# Design review: a minibinder against YhjD

The binder covers a largely helical surface of YhjD, where aromatic and aliphatic side chains lie among charged ones, together with an adjoining loop. All structures and binding outcomes here come from computation, not experiment.

Target sequence: MTRLSRIQLQMMEQAIFLPMVISILNRDLAHLKEHQPFKLNEPYIQLVTFTLKEAQKELYQLKQDLRKEKMKVQQIEHDEGFTTYLFVMDGYEEKHKYFNPRIRHRVEELLTYYFLHQEK

Starting binder, 65 residues in three helices: MSRQQAAALFLLMRRYVFEIKNADDEGARREAIKDAKKEFKRVFKEYGSDVDDEELDRIVEYFMS

Co-folded model of the target and the binder:
Amino acid sequence: MTRLSRIQLQMMEQAIFLPMVISILNRDLAHLKEHQPFKLNEPYIQLVTFTLKEAQKELYQLKQDLRKEKMKVQQIEHDEGFTTYLFVMDGYEEKHKYFNPRIRHRVEELLTYYFLHQEK
Amino acid sequence: MSRQQAAALFLLMRRYVFEIKNADDEGARREAIKDAKKEFKRVFKEYGSDVDDEELDRIVEYFMS
Repeated sequence: MTRLSRIQLQMMEQAIFLPMVISILNRDLAHLKEHQPFKLNEPYIQLVTFTLKEAQKELYQLKQDLRKEKMKVQQIEHDEGFTTYLFVMDGYEEKHKYFNPRIRHRVEELLTYYFLHQEK
Repeated sequence: MSRQQAAALFLLMRRYVFEIKNADDEGARREAIKDAKKEFKRVFKEYGSDVDDEELDRIVEYFMS
């Protein structure tokens, strides 16, 4: 049972998933530029570049919000099936264990969101 | 190609490559690759582009990496 509010839990989870999305986008951008798999490669470079900028902006804001709330998350254990995170807030800690396929699903949902919900 | 079309294609490609990576054996994997290339070619054509097998192979290889 958690002492975190719904919003606090969402912030902690976003702190887990958003860096993973950014890592994927950085790799995609580097690979697109290096390997040029598409004959017309520029639309994909622009897509990934814009998406990365939006994700980085949101991560910056999230980090500021986490600092204000004296919250942080860190990975403390990882195996083939599960990853365990320590959710830390002012004087209190909780362990949260995630089923790895669920993590992958949440990261894919977030990536999809950023690709499809661009302003232009 | 619009940005929305590029996003849709990129997401489609990721989904199909996920199926290729999770194929149970070599036969299933070859079939998944064949299905992916067929679908990618169809969607590219719908978006006004013709892609040959060499480009499709490079695309699959990219997402597999």

Each variant is compared with the baseline, the best design up to that point.

## R14N and I59P

Binder Arg14, in helix 1, forms a salt bridge with target Asp28 and touches Leu111; binder Ile59, in helix 3, rests against target Phe38. Applied together, the substitutions are predicted to be detrimental to binding. No reliable pose emerges. Lost charge pairing or proline's disruption of the helix could be responsible.

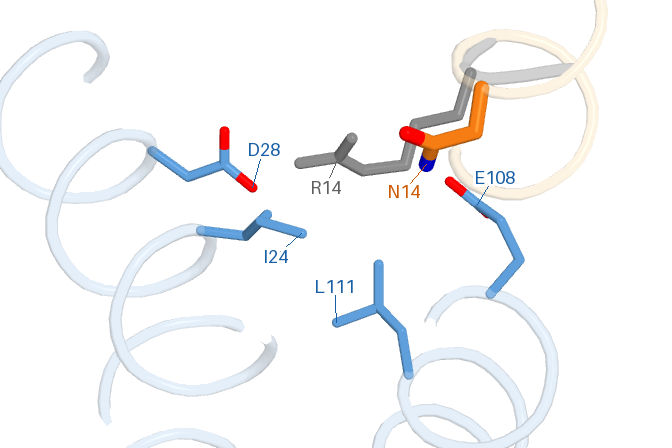
R14N is overlaid on the earlier pose near target Asp28, Glu108 and Leu111, with the old side chain gray, the new one orange and target residues blue. In every panel, a dashed line is a polar contact in that particular model; only those that persist from model to model count as bonds in the text.

## F18Y

Binder Phe18, in helix 1, has no consistent target contact. The predicted call: essentially no effect on binding. Tyrosine only grazes target Arg104, and the baseline stands.

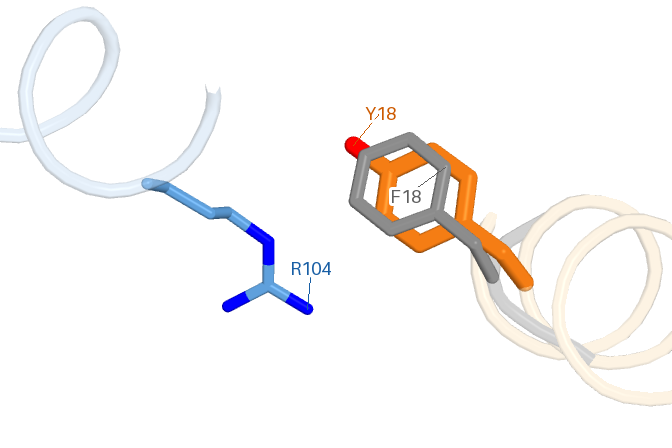
F18Y is shown with target Arg104.

## F44W

Binder Phe44, in helix 2, leans on target Phe38. With F44W, the modelled binder appears to bind less tightly. Its placement is uncertain, but the larger indole may crowd the packing around that target ring.

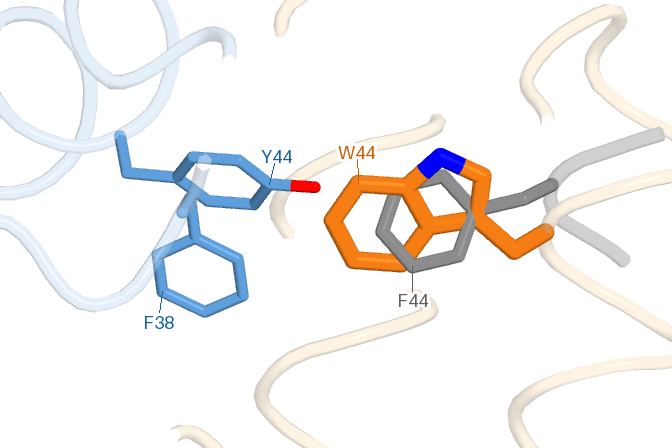
F44W is shown with target Phe38 and Tyr44.

## F10I

Binder Phe10, in helix 1, nestles among target Asp28, Leu32, Tyr44, Leu47, Val48 and Phe115. With F10I present, the binder's hold is expected to loosen. There is no dependable pose; a shorter, branched side chain probably underfills this pocket.

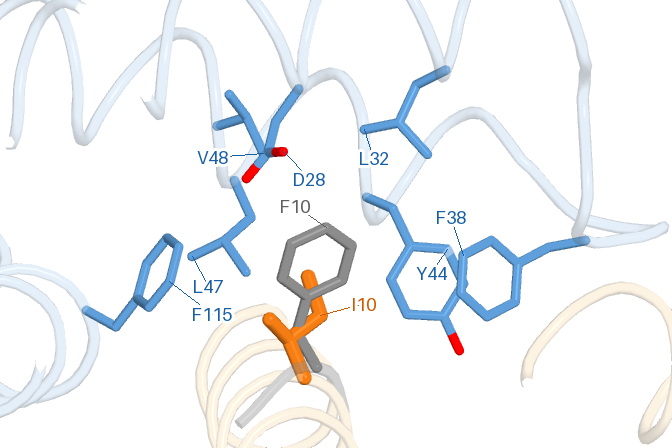
F10I is shown among target Asp28, Tyr44, Leu47 and Phe115.

## L11F and S65N

Binder Leu11, in helix 1, meets target Thr112, Phe115 and Leu116, while the binder's terminal Ser65 skims target Arg27 and His31. Modelling estimates that the pair greatly diminishes binding, and yields no convincing pose. Crowding at the more enclosed position 11 is plausible, though neither substitution is isolated.

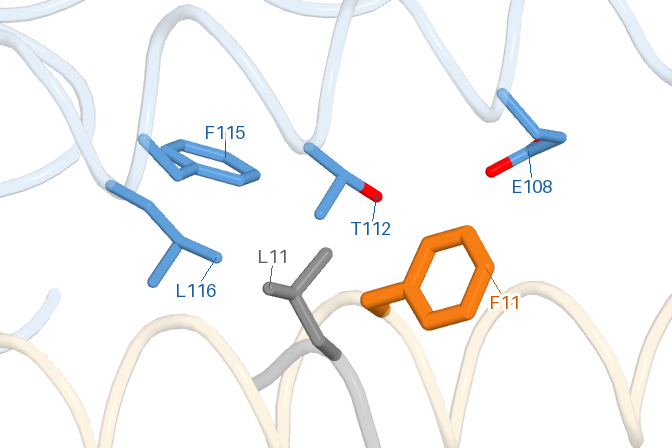
L11F is shown with target Thr112, Phe115 and Leu116.

## Q4R and F10Y

Binder Gln4, in helix 1, makes no lasting contact, and binder Phe10 occupies the pocket beside target Asp28. These substitutions are predicted to be beneficial for binding, and both enter the baseline. Arg4 stays off the target. Tyr10 hydrogen-bonds to target Asp28 while still meeting Leu32, Tyr44, Leu47 and Phe115, suggesting that its hydroxyl satisfies an acid bordering an otherwise hydrophobic pocket.

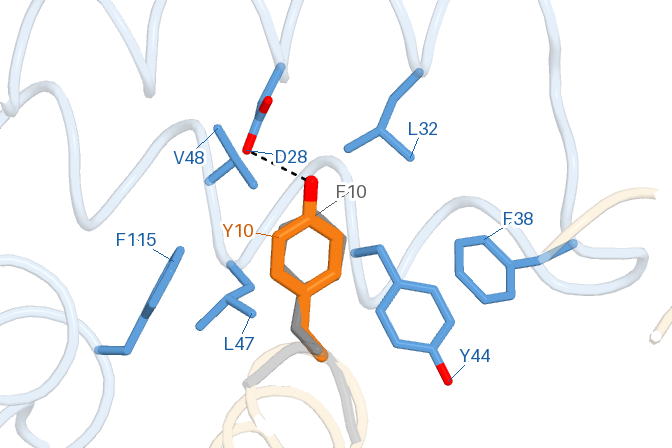
F10Y is shown among target Asp28, Leu32, Tyr44, Leu47 and Phe115.

## R4K and I59A

Binder Arg4 has no regular partner, and binder Ile59 contacts target Phe38. The predicted call: sharply reduced binding. Lys4 brushes target Glu119, and Ala59 still reaches target Phe38. Binder Arg58 and Phe63 gain contacts, but binder Arg3, Ala7 and Leu11 lose target Phe50, Phe115 and Leu116, respectively. The smaller alanine may let helix 3 settle closer at the expense of helix 1.

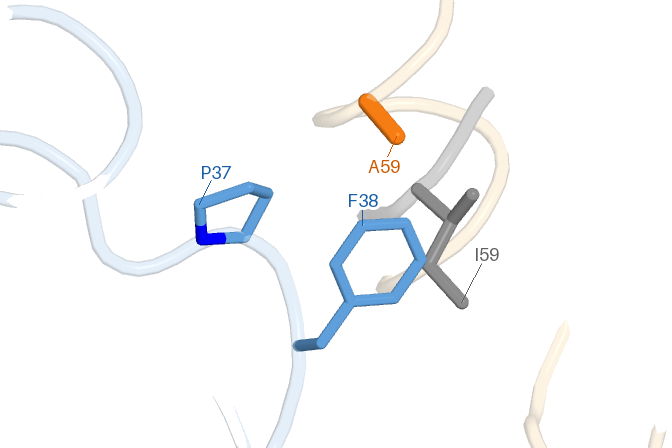
I59A is shown with target Pro37 and Phe38.

## R3K and I59M

Binder Arg3, in helix 1, lies against target Phe50, and binder Ile59 against target Phe38. With both replaced, the modelled binder appears to bind much less tightly. Lys3 merely skims target Glu119. Met59 keeps its contact with target Phe38, which gains binder Phe63 but loses binder Phe44. Either arginine's lost packing or this rearrangement could matter.

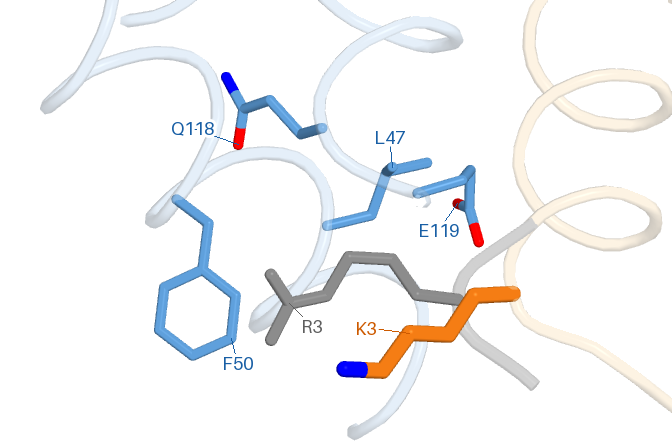
R3K is shown with target Phe50, Gln118 and Glu119.

## F18Y alongside Q4R and F10Y

Binder Phe18 still lacks a consistent partner. Provided F18Y is present in this baseline, the binder's hold is predicted to tighten, so it is carried forward. Tyr18 shows no stable target contact either, so the contacts do not explain why a previously neutral substitution now helps.

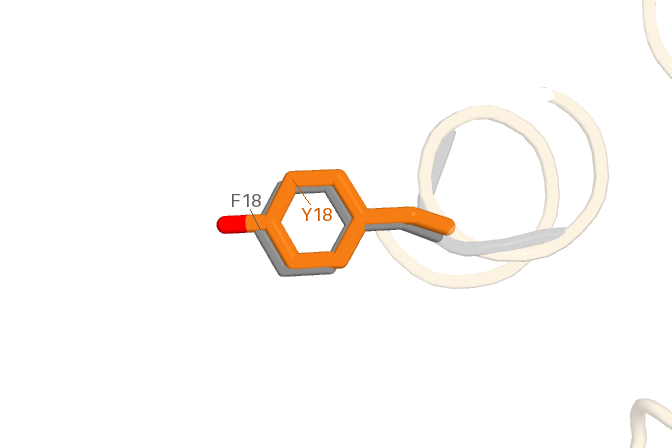
F18Y is shown with no target residue close enough to draw.

## N22Q and S49Y

Neither binder Asn22, in helix 1, nor binder Ser49, in the loop after helix 2, steadily engages the target. Modelling estimates that the pair boosts binding, and both join the baseline. Gln22 remains unengaged, and Tyr49 lightly touches target Leu40. Binder Met1 gains target Leu40 and binder Phe63 gains target Phe38, while binder Ser65 loses a hydrogen bond to target His31. The benefit may be indirect and cannot be assigned to either substitution.

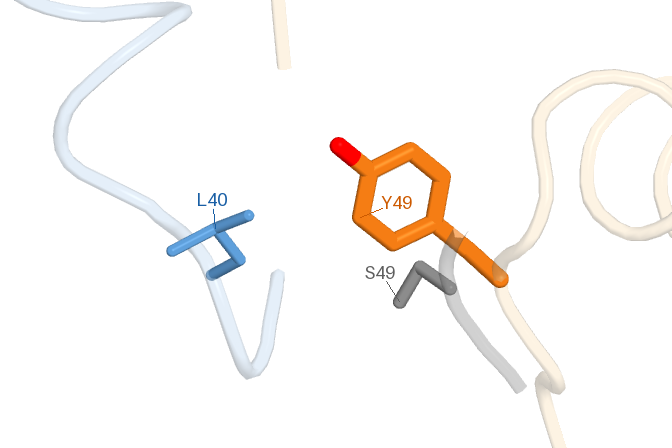
S49Y is shown with target Leu40.

## A6S and Y10V

Binder Ala6, in helix 1, sits against target Pro43 and Tyr44; binder Tyr10 bonds to target Asp28 and contacts Tyr44, Leu47 and Phe115. The substitutions are predicted to be severely detrimental to binding. No trustworthy pose results. Valine likely leaves the pocket underfilled, and serine may be too polar for its surroundings.

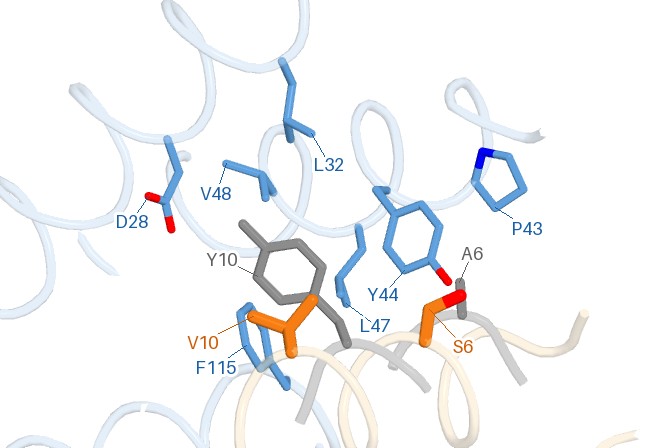
Y10V and A6S are shown with target Asp28, Pro43, Tyr44 and Phe115.

## Y10F and E54A

Binder Tyr10 offers its hydroxyl to target Asp28, whereas binder Glu54, in helix 3, has no persistent contact. The predicted call: greatly reduced binding. Phe10 fills the pocket without the hydrogen bond, and Ala54 stays unengaged. The missing hydroxyl is the likelier cause, though this pair cannot establish it.

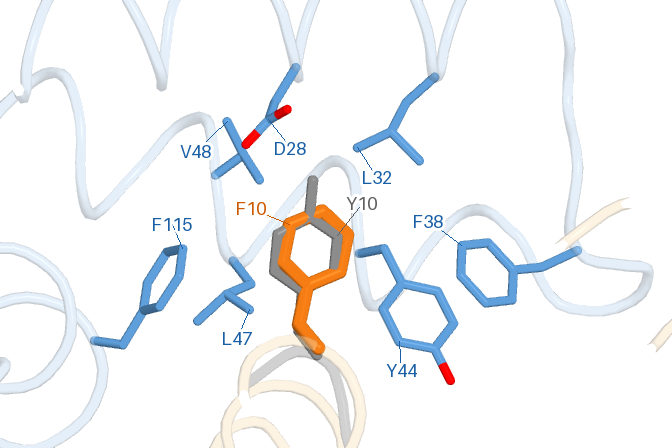
Y10F is shown among target Asp28, Phe38, Tyr44 and Phe115.

## A6Y and Y62L

Binder Ala6 adjoins target Pro43 and Tyr44. Binder Tyr62, in helix 3, hydrogen-bonds to the backbone of target Asp28 and touches His31, Leu32 and Pro37. With both substitutions, the modelled binder appears to bind far less tightly. Tyr6 keeps alanine's partners, while Leu62 lacks the hydrogen bond and meets target His35 and Pro37. Despite gains elsewhere, binder Met1 loses target Leu40, Pro43 and Tyr44. Bulk at position 6 may displace Met1, compounding the lost bond.

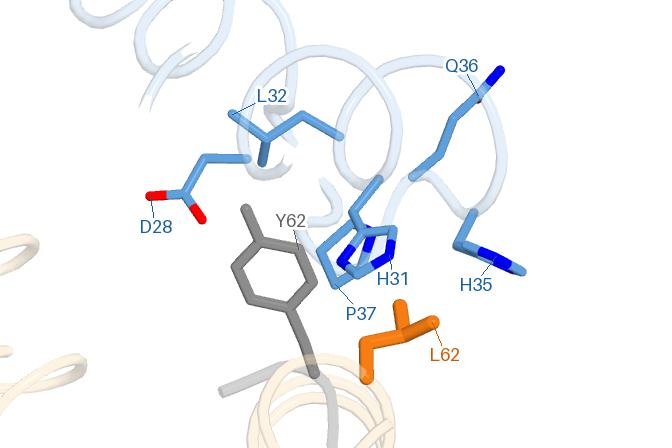
Y62L is shown with target Asp28, His31, His35 and Pro37.

## Y10F

This variant removes only the hydroxyl linking binder Tyr10 to target Asp28. With Y10F present, the binder's hold is expected to loosen greatly. Phe10 still contacts target Asp28, Leu32, Tyr44, Leu47, Val48 and Phe115, so packing apparently cannot replace the hydrogen bond. This supports F10Y as a source of the earlier gain with Q4R.

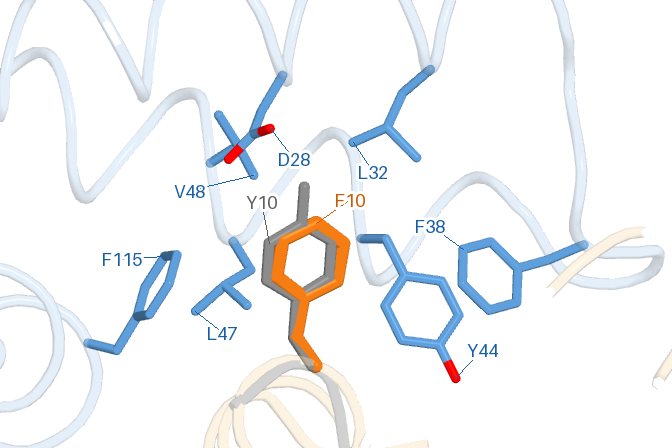
Y10F is shown among target Asp28, Leu32, Tyr44 and Val48.

## M13L and E54A

Binder Met13, in helix 1, presses on target Phe38; binder Glu54 has no steady partner. Modelling estimates that the pair strongly diminishes binding. Leu13 scarcely reaches target Phe38, Ala54 remains unengaged, and binder Tyr62 trades target Leu32 for His35. Methionine's reach probably matters, although E54A may contribute.

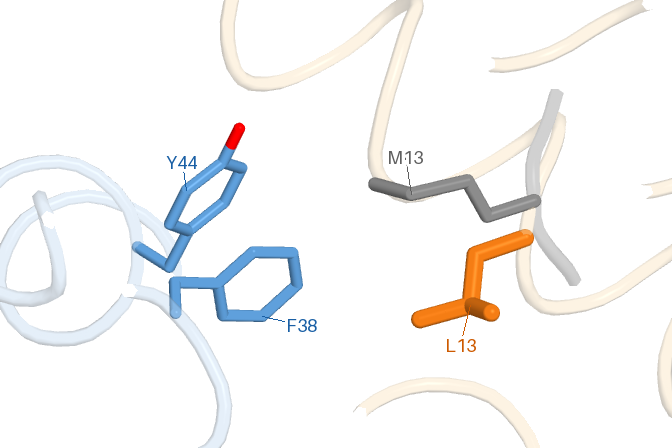
M13L is shown with target Phe38 and Tyr44.

## E54A and I59M

In binder helix 3, Glu54 makes no regular contact and Ile59 meets target Phe38. Applied to the baseline, these substitutions are predicted to be detrimental to binding. Ala54 adds no contact. Met59 retains target Phe38, but binder Phe44 loses it, as in the other I59M variant, suggesting that methionine disturbs this cluster.

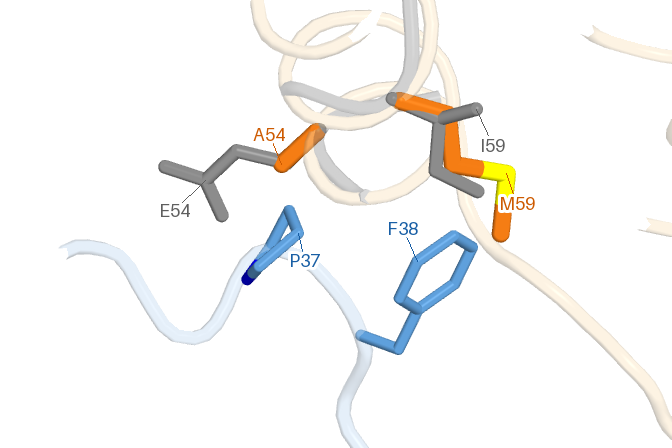
I59M and E54A are shown with target Pro37 and Phe38.

## E55W

Binder Glu55, in helix 3, lies against target Lys39 and hydrogen-bonds to its backbone. The predicted call: much weaker binding. The pose is unresolved, but bulky tryptophan probably cannot reproduce the carboxylate's interaction with this loop.

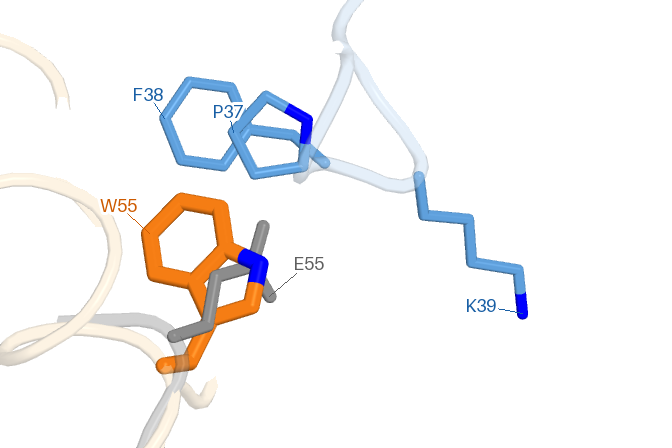
E55W is shown with target Pro37, Phe38 and Lys39.

## Q4R, F10Y, F18Y, N22Q and S49Y together

The best design carries these substitutions and is predicted to bind far better than the start, with a confidently modelled interface.

Final sequence: MSRRQAAALYLLMRRYVYEIKQADDEGARREAIKDAKKEFKRVFKEYGYDVDDEELDRIVEYFMS

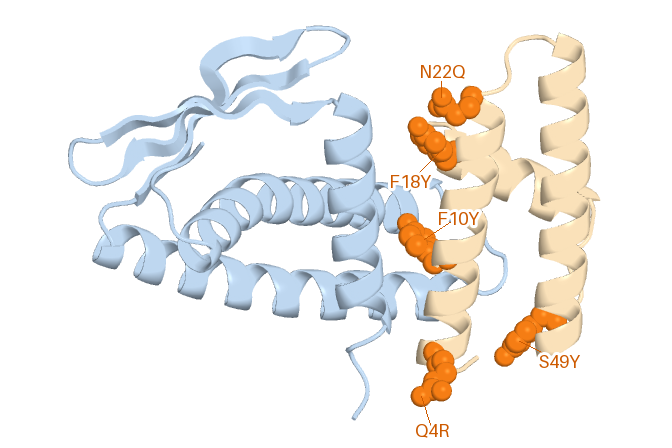
The final complex shows the target in pale blue and the binder in pale orange, with substituted side chains as orange spheres.

The predictions most clearly favor tyrosine at binder position 10, with its ring against target Tyr44, Leu47 and Phe115 and its hydroxyl bonded to target Asp28. Along binder helix 1, they favor keeping small Ala6, aliphatic Leu11, Arg3 against target Phe50, and Arg14 paired with target Asp28 and Glu108, although these preferences rest on paired substitutions. Binder Tyr18 hydrogen-bonds to target Arg104 in the final model, but its benefit appears to depend on context.

At the target loop, the models favor surrounding Phe38 with hydrophobic binder residues Met13, Phe44, Ile59 and Phe63. Acidic binder Asp52 and Glu55 engage target Lys39, and binder Tyr62 combines ring packing with a bond to the target backbone. The predictions argue against removing the ring or hydroxyl at binder position 10, reshaping the side chains around target Phe38, or trading these polar contacts for hydrophobic ones.